Side-chain replacements in a minibinder against a TerD domain-containing protein

The target is a TerD domain-containing protein from Erysipelotrichaceae.

Target sequence: MFLDLNKGMTLDLVKEDGQNLHKVDVGLAWDPANTGKDVDLDLSAFFLHRGRVLSLDDVMYYKASPAAACFRYAEYSGDSRDGSEADGDDPDEFIKVDLDRIPADIDRIAFVVTIYDALRSNQTFGVVRSLVKIEDGVKGKNLATYRLNTDNSVDTAFIIGELVRENRGWSFKGIAEGRDGDLNDLLRLYS

Starting binder sequence: QSEEARAFVRRYRARYGDTPEVRAEAERKAGYRDRARERMNDPDMPDGPDGLTLRQYWEKLKSQQ

Structure prediction before any mutation:
């Protein structure tokens, strides 16, 4: 079942079947806009300690060090190490999280999308058609789908939502909030 | 175009067929993949509004504590 969220609306998406999430897959796919110009999107995750980033070891993004701590419990697709990622069903970028392995002092995981070099290119989410899918990584079931293609949008960054540690496991909170700025601005927001 | 990108295009066409539409999509995705690799290998490429990389920006934030 697909869920569409309006920009600026916050919905709590809690899995209430008595089963905790164990793995979550976040995928991003996009097509160039009607202009025919290339637009490069980046998917990133912030692993938060009491709501804040404490170290760049907890930021998964396209230039993250392979030695960063977050690679112990999450996987990023932007690294073409073996060339096997050419499955057409796969998103253009993904982050896969093993929730059972996340250190206890990390209480939230924020997932964000930014437009690379938006300031120089004068590009916003209004010029791309993009889709974010959140899936249960064990069952393969779609948990949420967000569309970012809006006419006349001025946003250059998008906060998809957060995985939140609860007493009985993890839940997902949809934020679906567009913002002006880039990855540095989002890092400041969570610092 | 890198060899990795050419290999990606070959695999994509083998999977989805060898039509002009599939070739165009494969080339577009291959282009993104090459640009992402170039960005990954450029330690001085800015990531933010001040012309700073994410690492440089983080260091700036920490220094202001």
């Amino acid at each position: 079942m697909f869920l569409d969220l309006n920009k600026g609306m916050t919905l709590d998406l809690v899995k209430e079947d008595g089963q905790n999430l164990h793995k979550v897959d976040v995928g991003l796919a996009w097509d160039p806009a009607n202009t025919g110009k290339d637009v490069d999107l980046d998917l990133s995750a912030f692993f938060l300690h009491r709501g804040r980033v404490l170290s760049l070891d907890d930021v998964m993004y396209y230039k993250a060090s392979p030695a960063a701590a977050c690679f112990r419990y999450a996987e990023y697709s932007g690294d073409s190490r073996d060339g096997s990622e050419a499955d057409g069903d796969d998103p253009d970028e993904f982050i896969k999280v093993d929730l059972d392995r996340i250190p206890a002092d990390i209480d939230r995981i924020a997932f964000v999308v930014t437009i690379y070099d938006a300031l120089r290119s004068n590009q916003t989410f209004g010029v791309v058609r993009s889709l974010v899918k959140i899936e249960d990584g064990v069952k393969g079931k779609n948990l949420a789908t967000y569309r970012l293609n809006t006419d006349n949008s001025v946003d250059t960054a998008f906060i998809i939502g957060e995985l939140v540690r609860e007493n009985r496991g993890w839940s997902f909170k949809g934020i679906a909030e567009g913002r002006d700025g880039d990855l540095n601005d989002l890092l400041r927001l969570y610092s | 175009q890198s060899e990795e990108a050419r290999a990606f295009v070959r695999r994509y066409r083998a999977r989805y067929g060898d039509t002009p539409e599939v070739r165009a999509e494969a080339e577009r995705k291959a282009g993104y993949r090459d640009r992402a690799r170039e960005r990954m290998n450029d330690p001085d490429m800015p990531d933010g509004p001040d012309g700073l990389t994410l690492r440089q920006y983080w260091e700036k934030l920490k220094s202001q504590q």

Every structure and every effect on binding described here is a computational prediction, not a measurement.

1. Replacing the binder's Tyr16 with Arg, in helix 1, is predicted to diminish binding greatly relative to the starting design, which remains the baseline. The tyrosine rests against target Gly88 and hydrogen-bonds to its backbone, whereas the arginine candidate cannot be placed reliably on the target. A long, flexible cation may suit this spot less than a ring does.

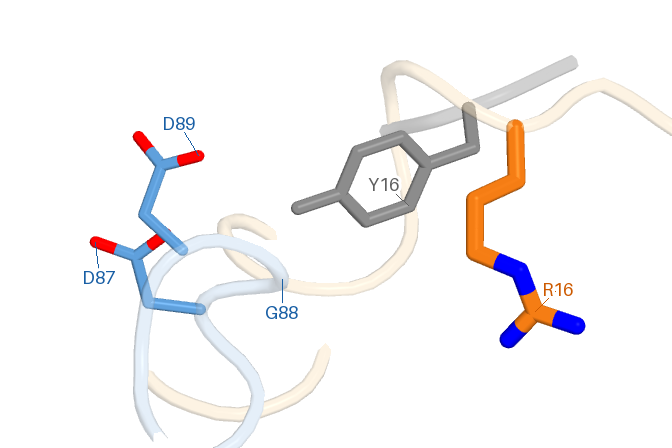
Tyr16 to Arg, overlaid on the baseline pose, with the old side chain gray, the new one orange and target Asp87, Gly88 and Asp89 blue. These views use one predicted model apiece and draw its polar contacts as dashes; the text goes by what most predictions agree on, which may be fewer bonds.

2. Arg33 to Glu, in binder helix 2, comes out behind in the prediction. Arginine donates a hydrogen bond to target Ser80; with glutamate, the binder's position becomes uncertain. Repulsion from nearby target acids such as Asp79 is a plausible contributor.

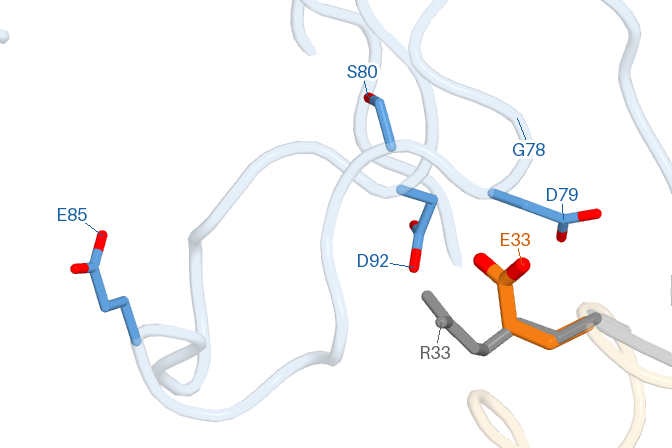
Arg33 to Glu, with target Asp79, Ser80, Glu85 and Asp92.

3. Arg11 to Tyr, in helix 1, leaves predicted binding about the same and is not kept. The arginine only grazes target Ser84 and Ala86, while the ring settles against Ala86. Elsewhere, binder Met40 meets target Gly78 and binder Pro49 leaves target Asp185, so small gains and losses may cancel.

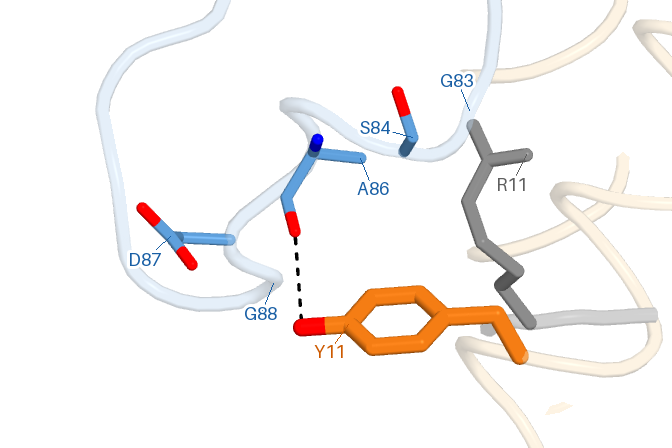
Arg11 to Tyr, with target Ser84, Ala86 and Asp87.

4. With Glu25 to Lys, in helix 2, the candidate is expected to be a stronger binder and becomes the baseline. Glutamate sits close to the like charge of target Asp31, and lysine turns that repulsion into a salt bridge, the likely source of the gain. Among other shifts, binder Arg15 pairs with target Asp90, while binder Tyr16 loses its hydrogen bond to target Gly88.

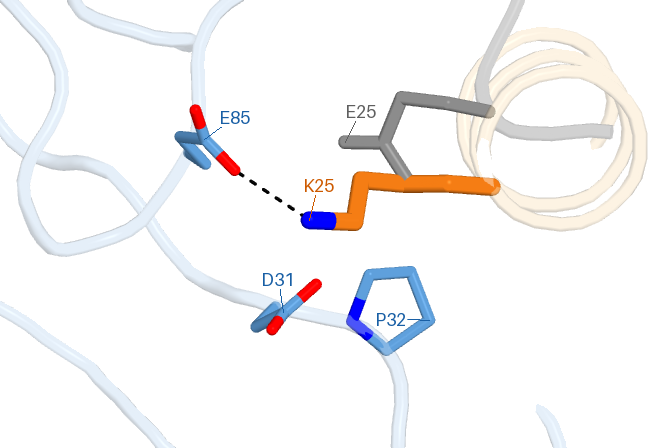
Glu25 to Lys, with target Asp31, Pro32 and Glu85.

5. For Arg55 to Glu, in helix 3, the predicted effect is neutral, and the baseline stands. Both side chains lie against target Leu56. This contact probably uses the hydrocarbon part of the side chain, leaving the terminal charge unimportant.

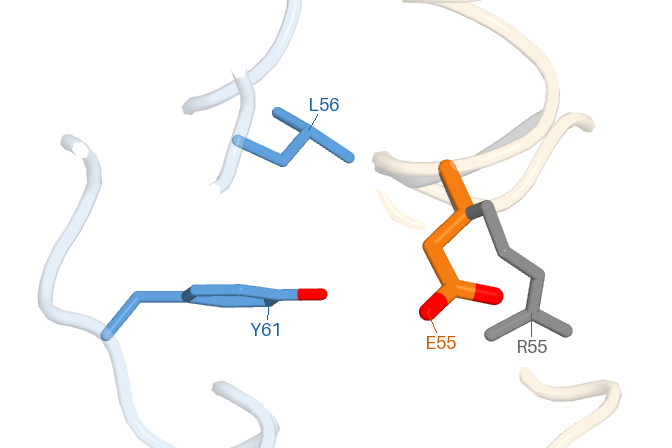
Arg55 to Glu, with target Leu56 and Tyr61.

6. Leu61 to Glu, also in helix 3, is expected to hurt. Leucine leans on target Arg188, but glutamate forms no lasting contact with the target despite its complementary charge. The target arginine seems to serve here as a packing surface more than as a salt-bridge partner.

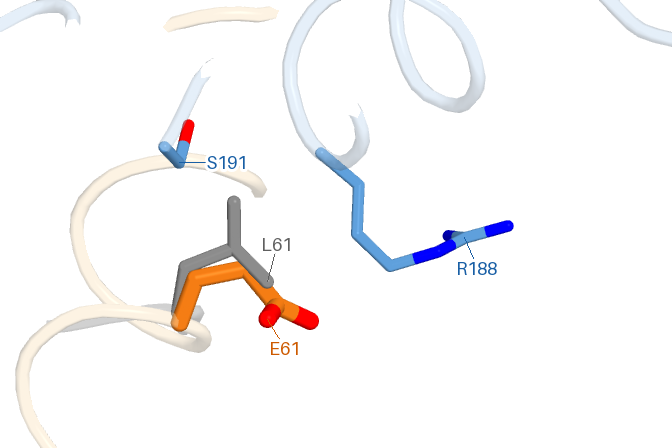
Leu61 to Glu, with target Arg188 and Ser191.

7. Arg35 to Ala, in helix 2, is predicted to diminish binding. Arginine forms salt bridges with target Asp38 and Asp40, which a methyl group cannot do, and the candidate has no well-defined placement. This charge pairing probably helps anchor the helix.

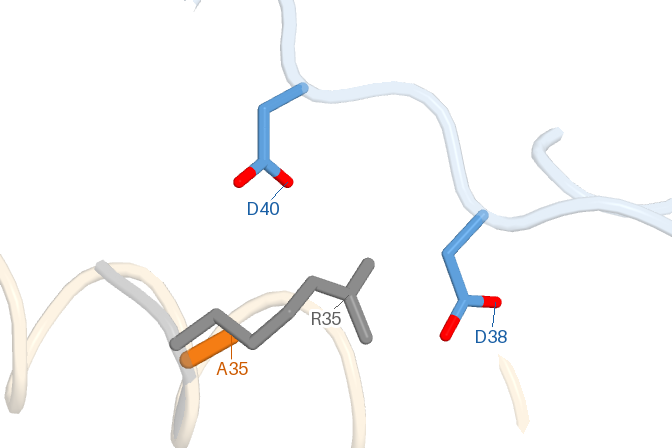
Arg35 to Ala, with target Asp38 and Asp40.

8. Arg28 to Tyr, in helix 2, comes out level with the baseline in the prediction and is set aside. Arginine contacts target Pro32. Tyrosine extends that packing to target Trp30 and Asp31 and hydrogen-bonds to Trp30 and the Val39 backbone, while binder Tyr57 loses a hydrogen bond to target Arg188. The contacts do not make clear why this richer fit brings no gain.

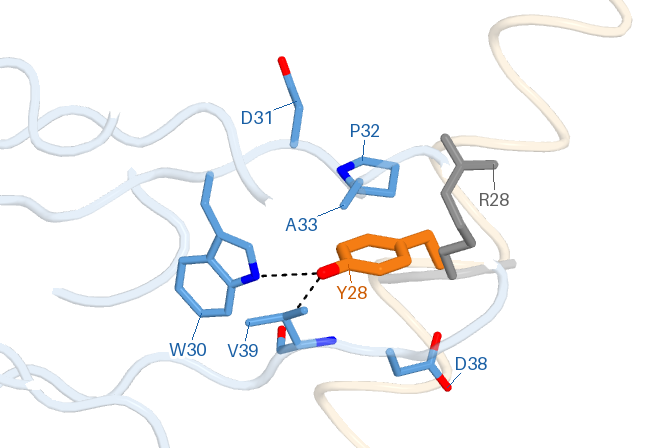
Arg28 to Tyr, with target Trp30, Asp31, Pro32 and Val39.

9. Tyr16 to His, in helix 1, is expected to make little difference, and tyrosine stays. In this baseline it only brushes target Glu85 and Asp90, whereas histidine hydrogen-bonds to Asp90. The contrast with arginine in candidate 1 suggests that a largely uncharged aromatic ring suffices here.

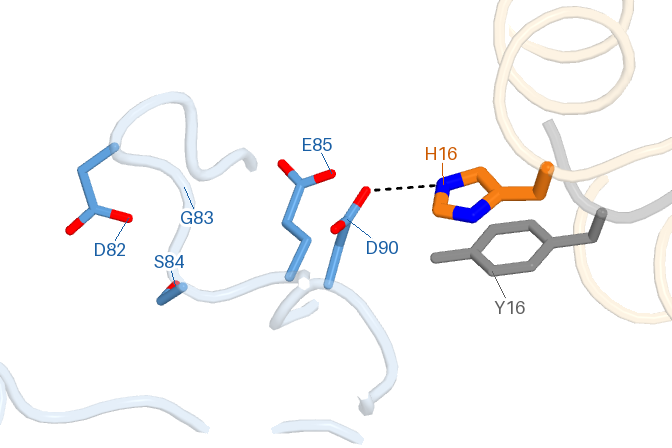
Tyr16 to His, with target Gly83, Glu85 and Asp90.

10. The predicted effect of Arg33 to Ser, in helix 2, is negative. The baseline arginine lies against target Asp79, and the short serine makes no persistent contact. Since a neutral replacement falls behind as well as an acidic one, arginine's reach or positive charge appears useful in itself.

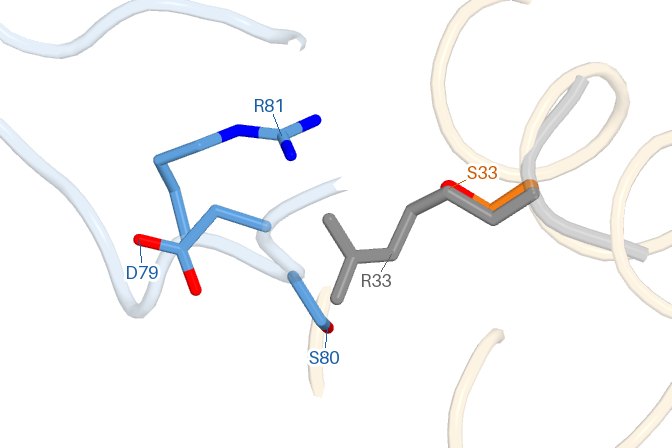
Arg33 to Ser, with target Asp79, Ser80 and Arg81.

11. Pro49 to Asp, in the loop between helices 2 and 3, comes out ahead in the prediction and joins Lys25 in the baseline. Aspartate keeps proline's contact with target Leu119 and adds a hydrogen bond from its backbone to target Asp182. Proline has no backbone NH, so supplying one may outweigh the repulsion between the two aspartates. Binder Tyr16 also regains its hydrogen bond to target Gly88.

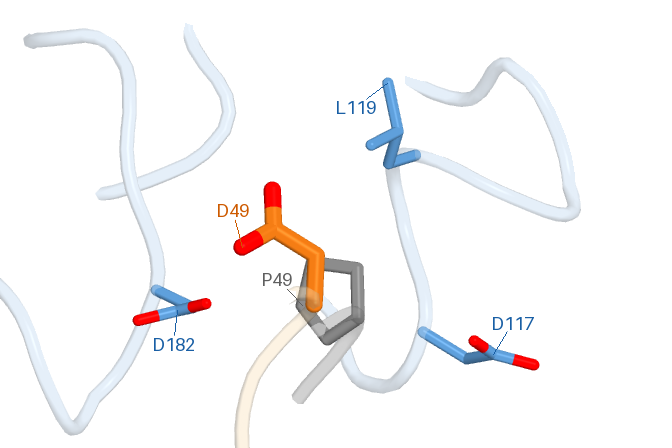
Pro49 to Asp, with target Asp117, Leu119 and Asp182.

12. Asp47 to Leu, in the same loop, is expected neither to help nor to hurt and is not adopted. A hydrogen bond to target Tyr62 and a salt bridge with target Lys63 give way to packing against target Asn184, and binder Asp49 loses its backbone bond to target Asp182. The new packing, with an added salt bridge from binder Arg39 to target Asp40, may compensate.

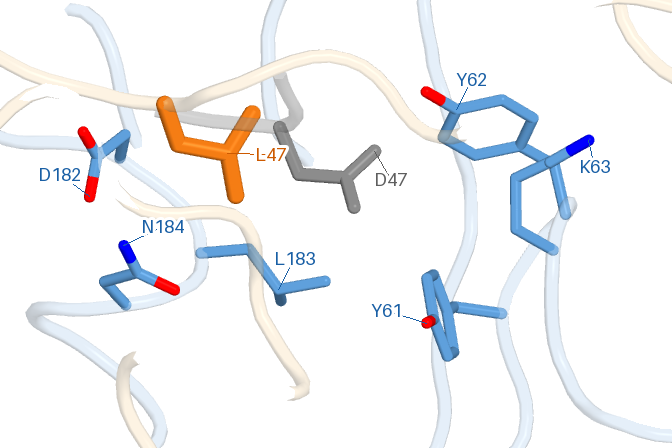
Asp47 to Leu, with target Tyr62, Lys63 and Asn184.

13. The candidate carrying Arg35 to Tyr, in helix 2, is expected to be a weaker binder. The ring sits against target Asp40 and Tyr116 but gives up the salt bridges to Asp38 and Asp40, and binder Tyr32 loses its hydrogen bond to target Glu93. Together with the alanine result, this suggests that bulk cannot stand in for positive charge here.

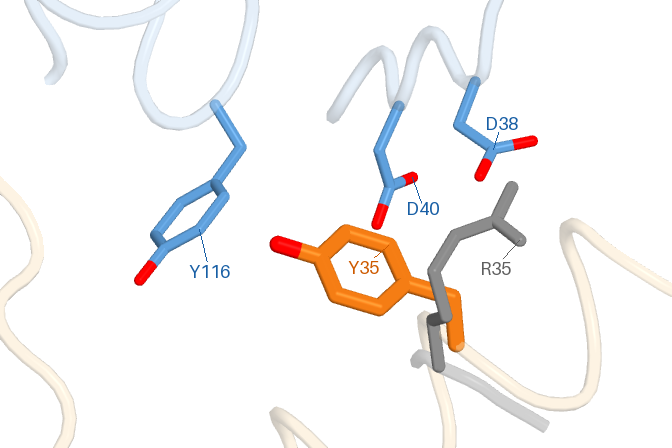
Arg35 to Tyr, with target Asp38, Asp40 and Tyr116.

14. Ala36 to Lys, in helix 2, is predicted to boost binding and is carried into the baseline. Alanine has no consistent partner on the target. Lysine forms salt bridges with target Asp42 and Glu93, hydrogen-bonds to the backbone of target Leu41 and lies along target Tyr62. Its length apparently delivers a positive charge to an acidic site beyond alanine's reach.

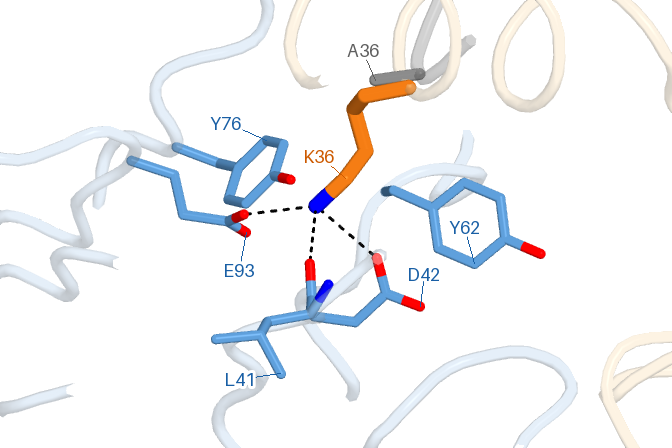
Ala36 to Lys, with target Leu41, Asp42, Tyr62 and Glu93.

15. Tyr16 to His, repeated on the current baseline, again has no clear predicted effect and is not kept. Tyrosine now hydrogen-bonds to the backbones of target Gly88 and Asp90, while histidine merely skims target Gly88 and Asp89. Those hydrogen bonds therefore seem dispensable when a ring remains.

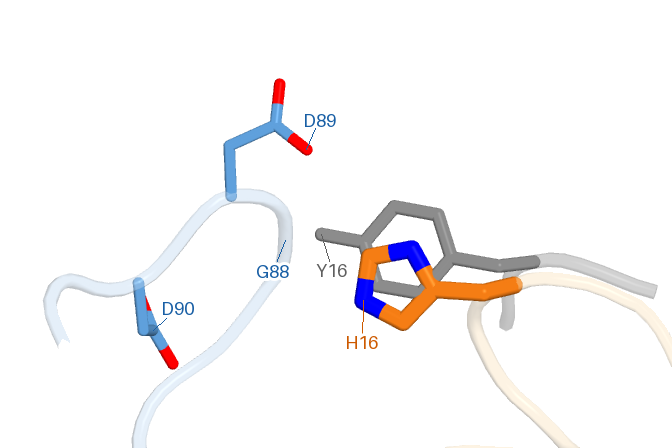
Tyr16 to His, with target Gly88, Asp89 and Asp90.

16. Asp47 to Gly, in the loop, comes out behind in the prediction. The links to target Tyr62 and Lys63 disappear, leaving only a glancing contact with target Asp182. Leucine loses the same links without penalty, so the cost may arise because glycine offers no substitute packing or makes the loop too flexible.

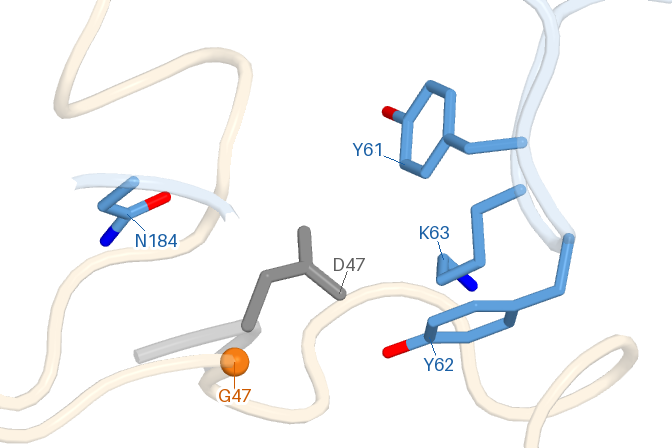
Asp47 to Gly, with target Tyr61, Tyr62, Lys63 and Asn184.

17. Tyr32 to Glu, in helix 2, is expected to hurt. Tyrosine nestles among target Trp30, Val39, Asp40, Leu41 and Asp92, hydrogen-bonding to target Glu93 and the Leu41 backbone. Glutamate retains only the Trp30 packing and brings a negative charge close to Asp92. Both the poorer fit and repulsion probably contribute.

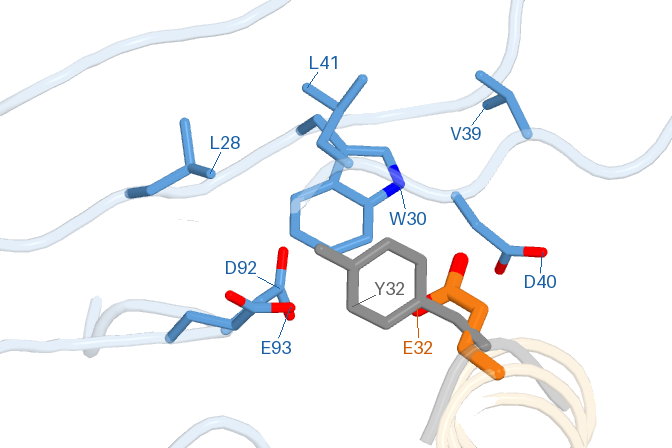
Tyr32 to Glu, with target Trp30, Leu41, Asp92 and Glu93.

The best design combines Glu25 to Lys, Pro49 to Asp and Ala36 to Lys. It comes out far ahead of the starting design in the prediction, and its interface is modelled with confidence.

Final binder sequence: QSEEARAFVRRYRARYGDTPEVRAKAERKAGYRDRKRERMNDPDMPDGDDGLTLRQYWEKLKSQQ

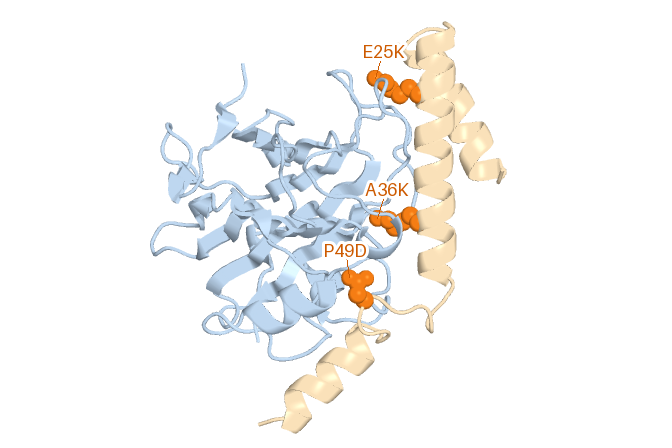
The final complex, with the target pale blue, the binder pale orange and side chains that differ from the start shown as orange spheres.

Against this target, the predictions favor long, positively charged side chains along binder helix 2: Lys25 facing target Asp31, Arg33 near target Asp79, Arg35 at target Asp40, and Lys36 reaching target Asp42 and Glu93. Among them, binder Tyr32 supplies aromatic packing and hydrogen bonds. In helix 1, position 16 accepts a tyrosine or histidine ring. In the binder loop, aspartate is preferred to proline at 49, possibly for its backbone NH, and position 47 does best with a side chain that engages the target, whether aspartate or leucine.

Helix 3 contributes mainly packing, with Leu61 favored against target Arg188 and either charge tolerated at 55. Binder Leu54 and Trp58 cover target Leu56 and Leu187 in the model, although neither is tested by replacement. The predictions argue against glutamate at binder positions 25, 32, 33 and 61, arginine at 16, serine at 33, loss of the positive charge at 35 and glycine at 47. Extra contacts alone, as with tyrosine at 11 or 28, do not ensure a predicted gain.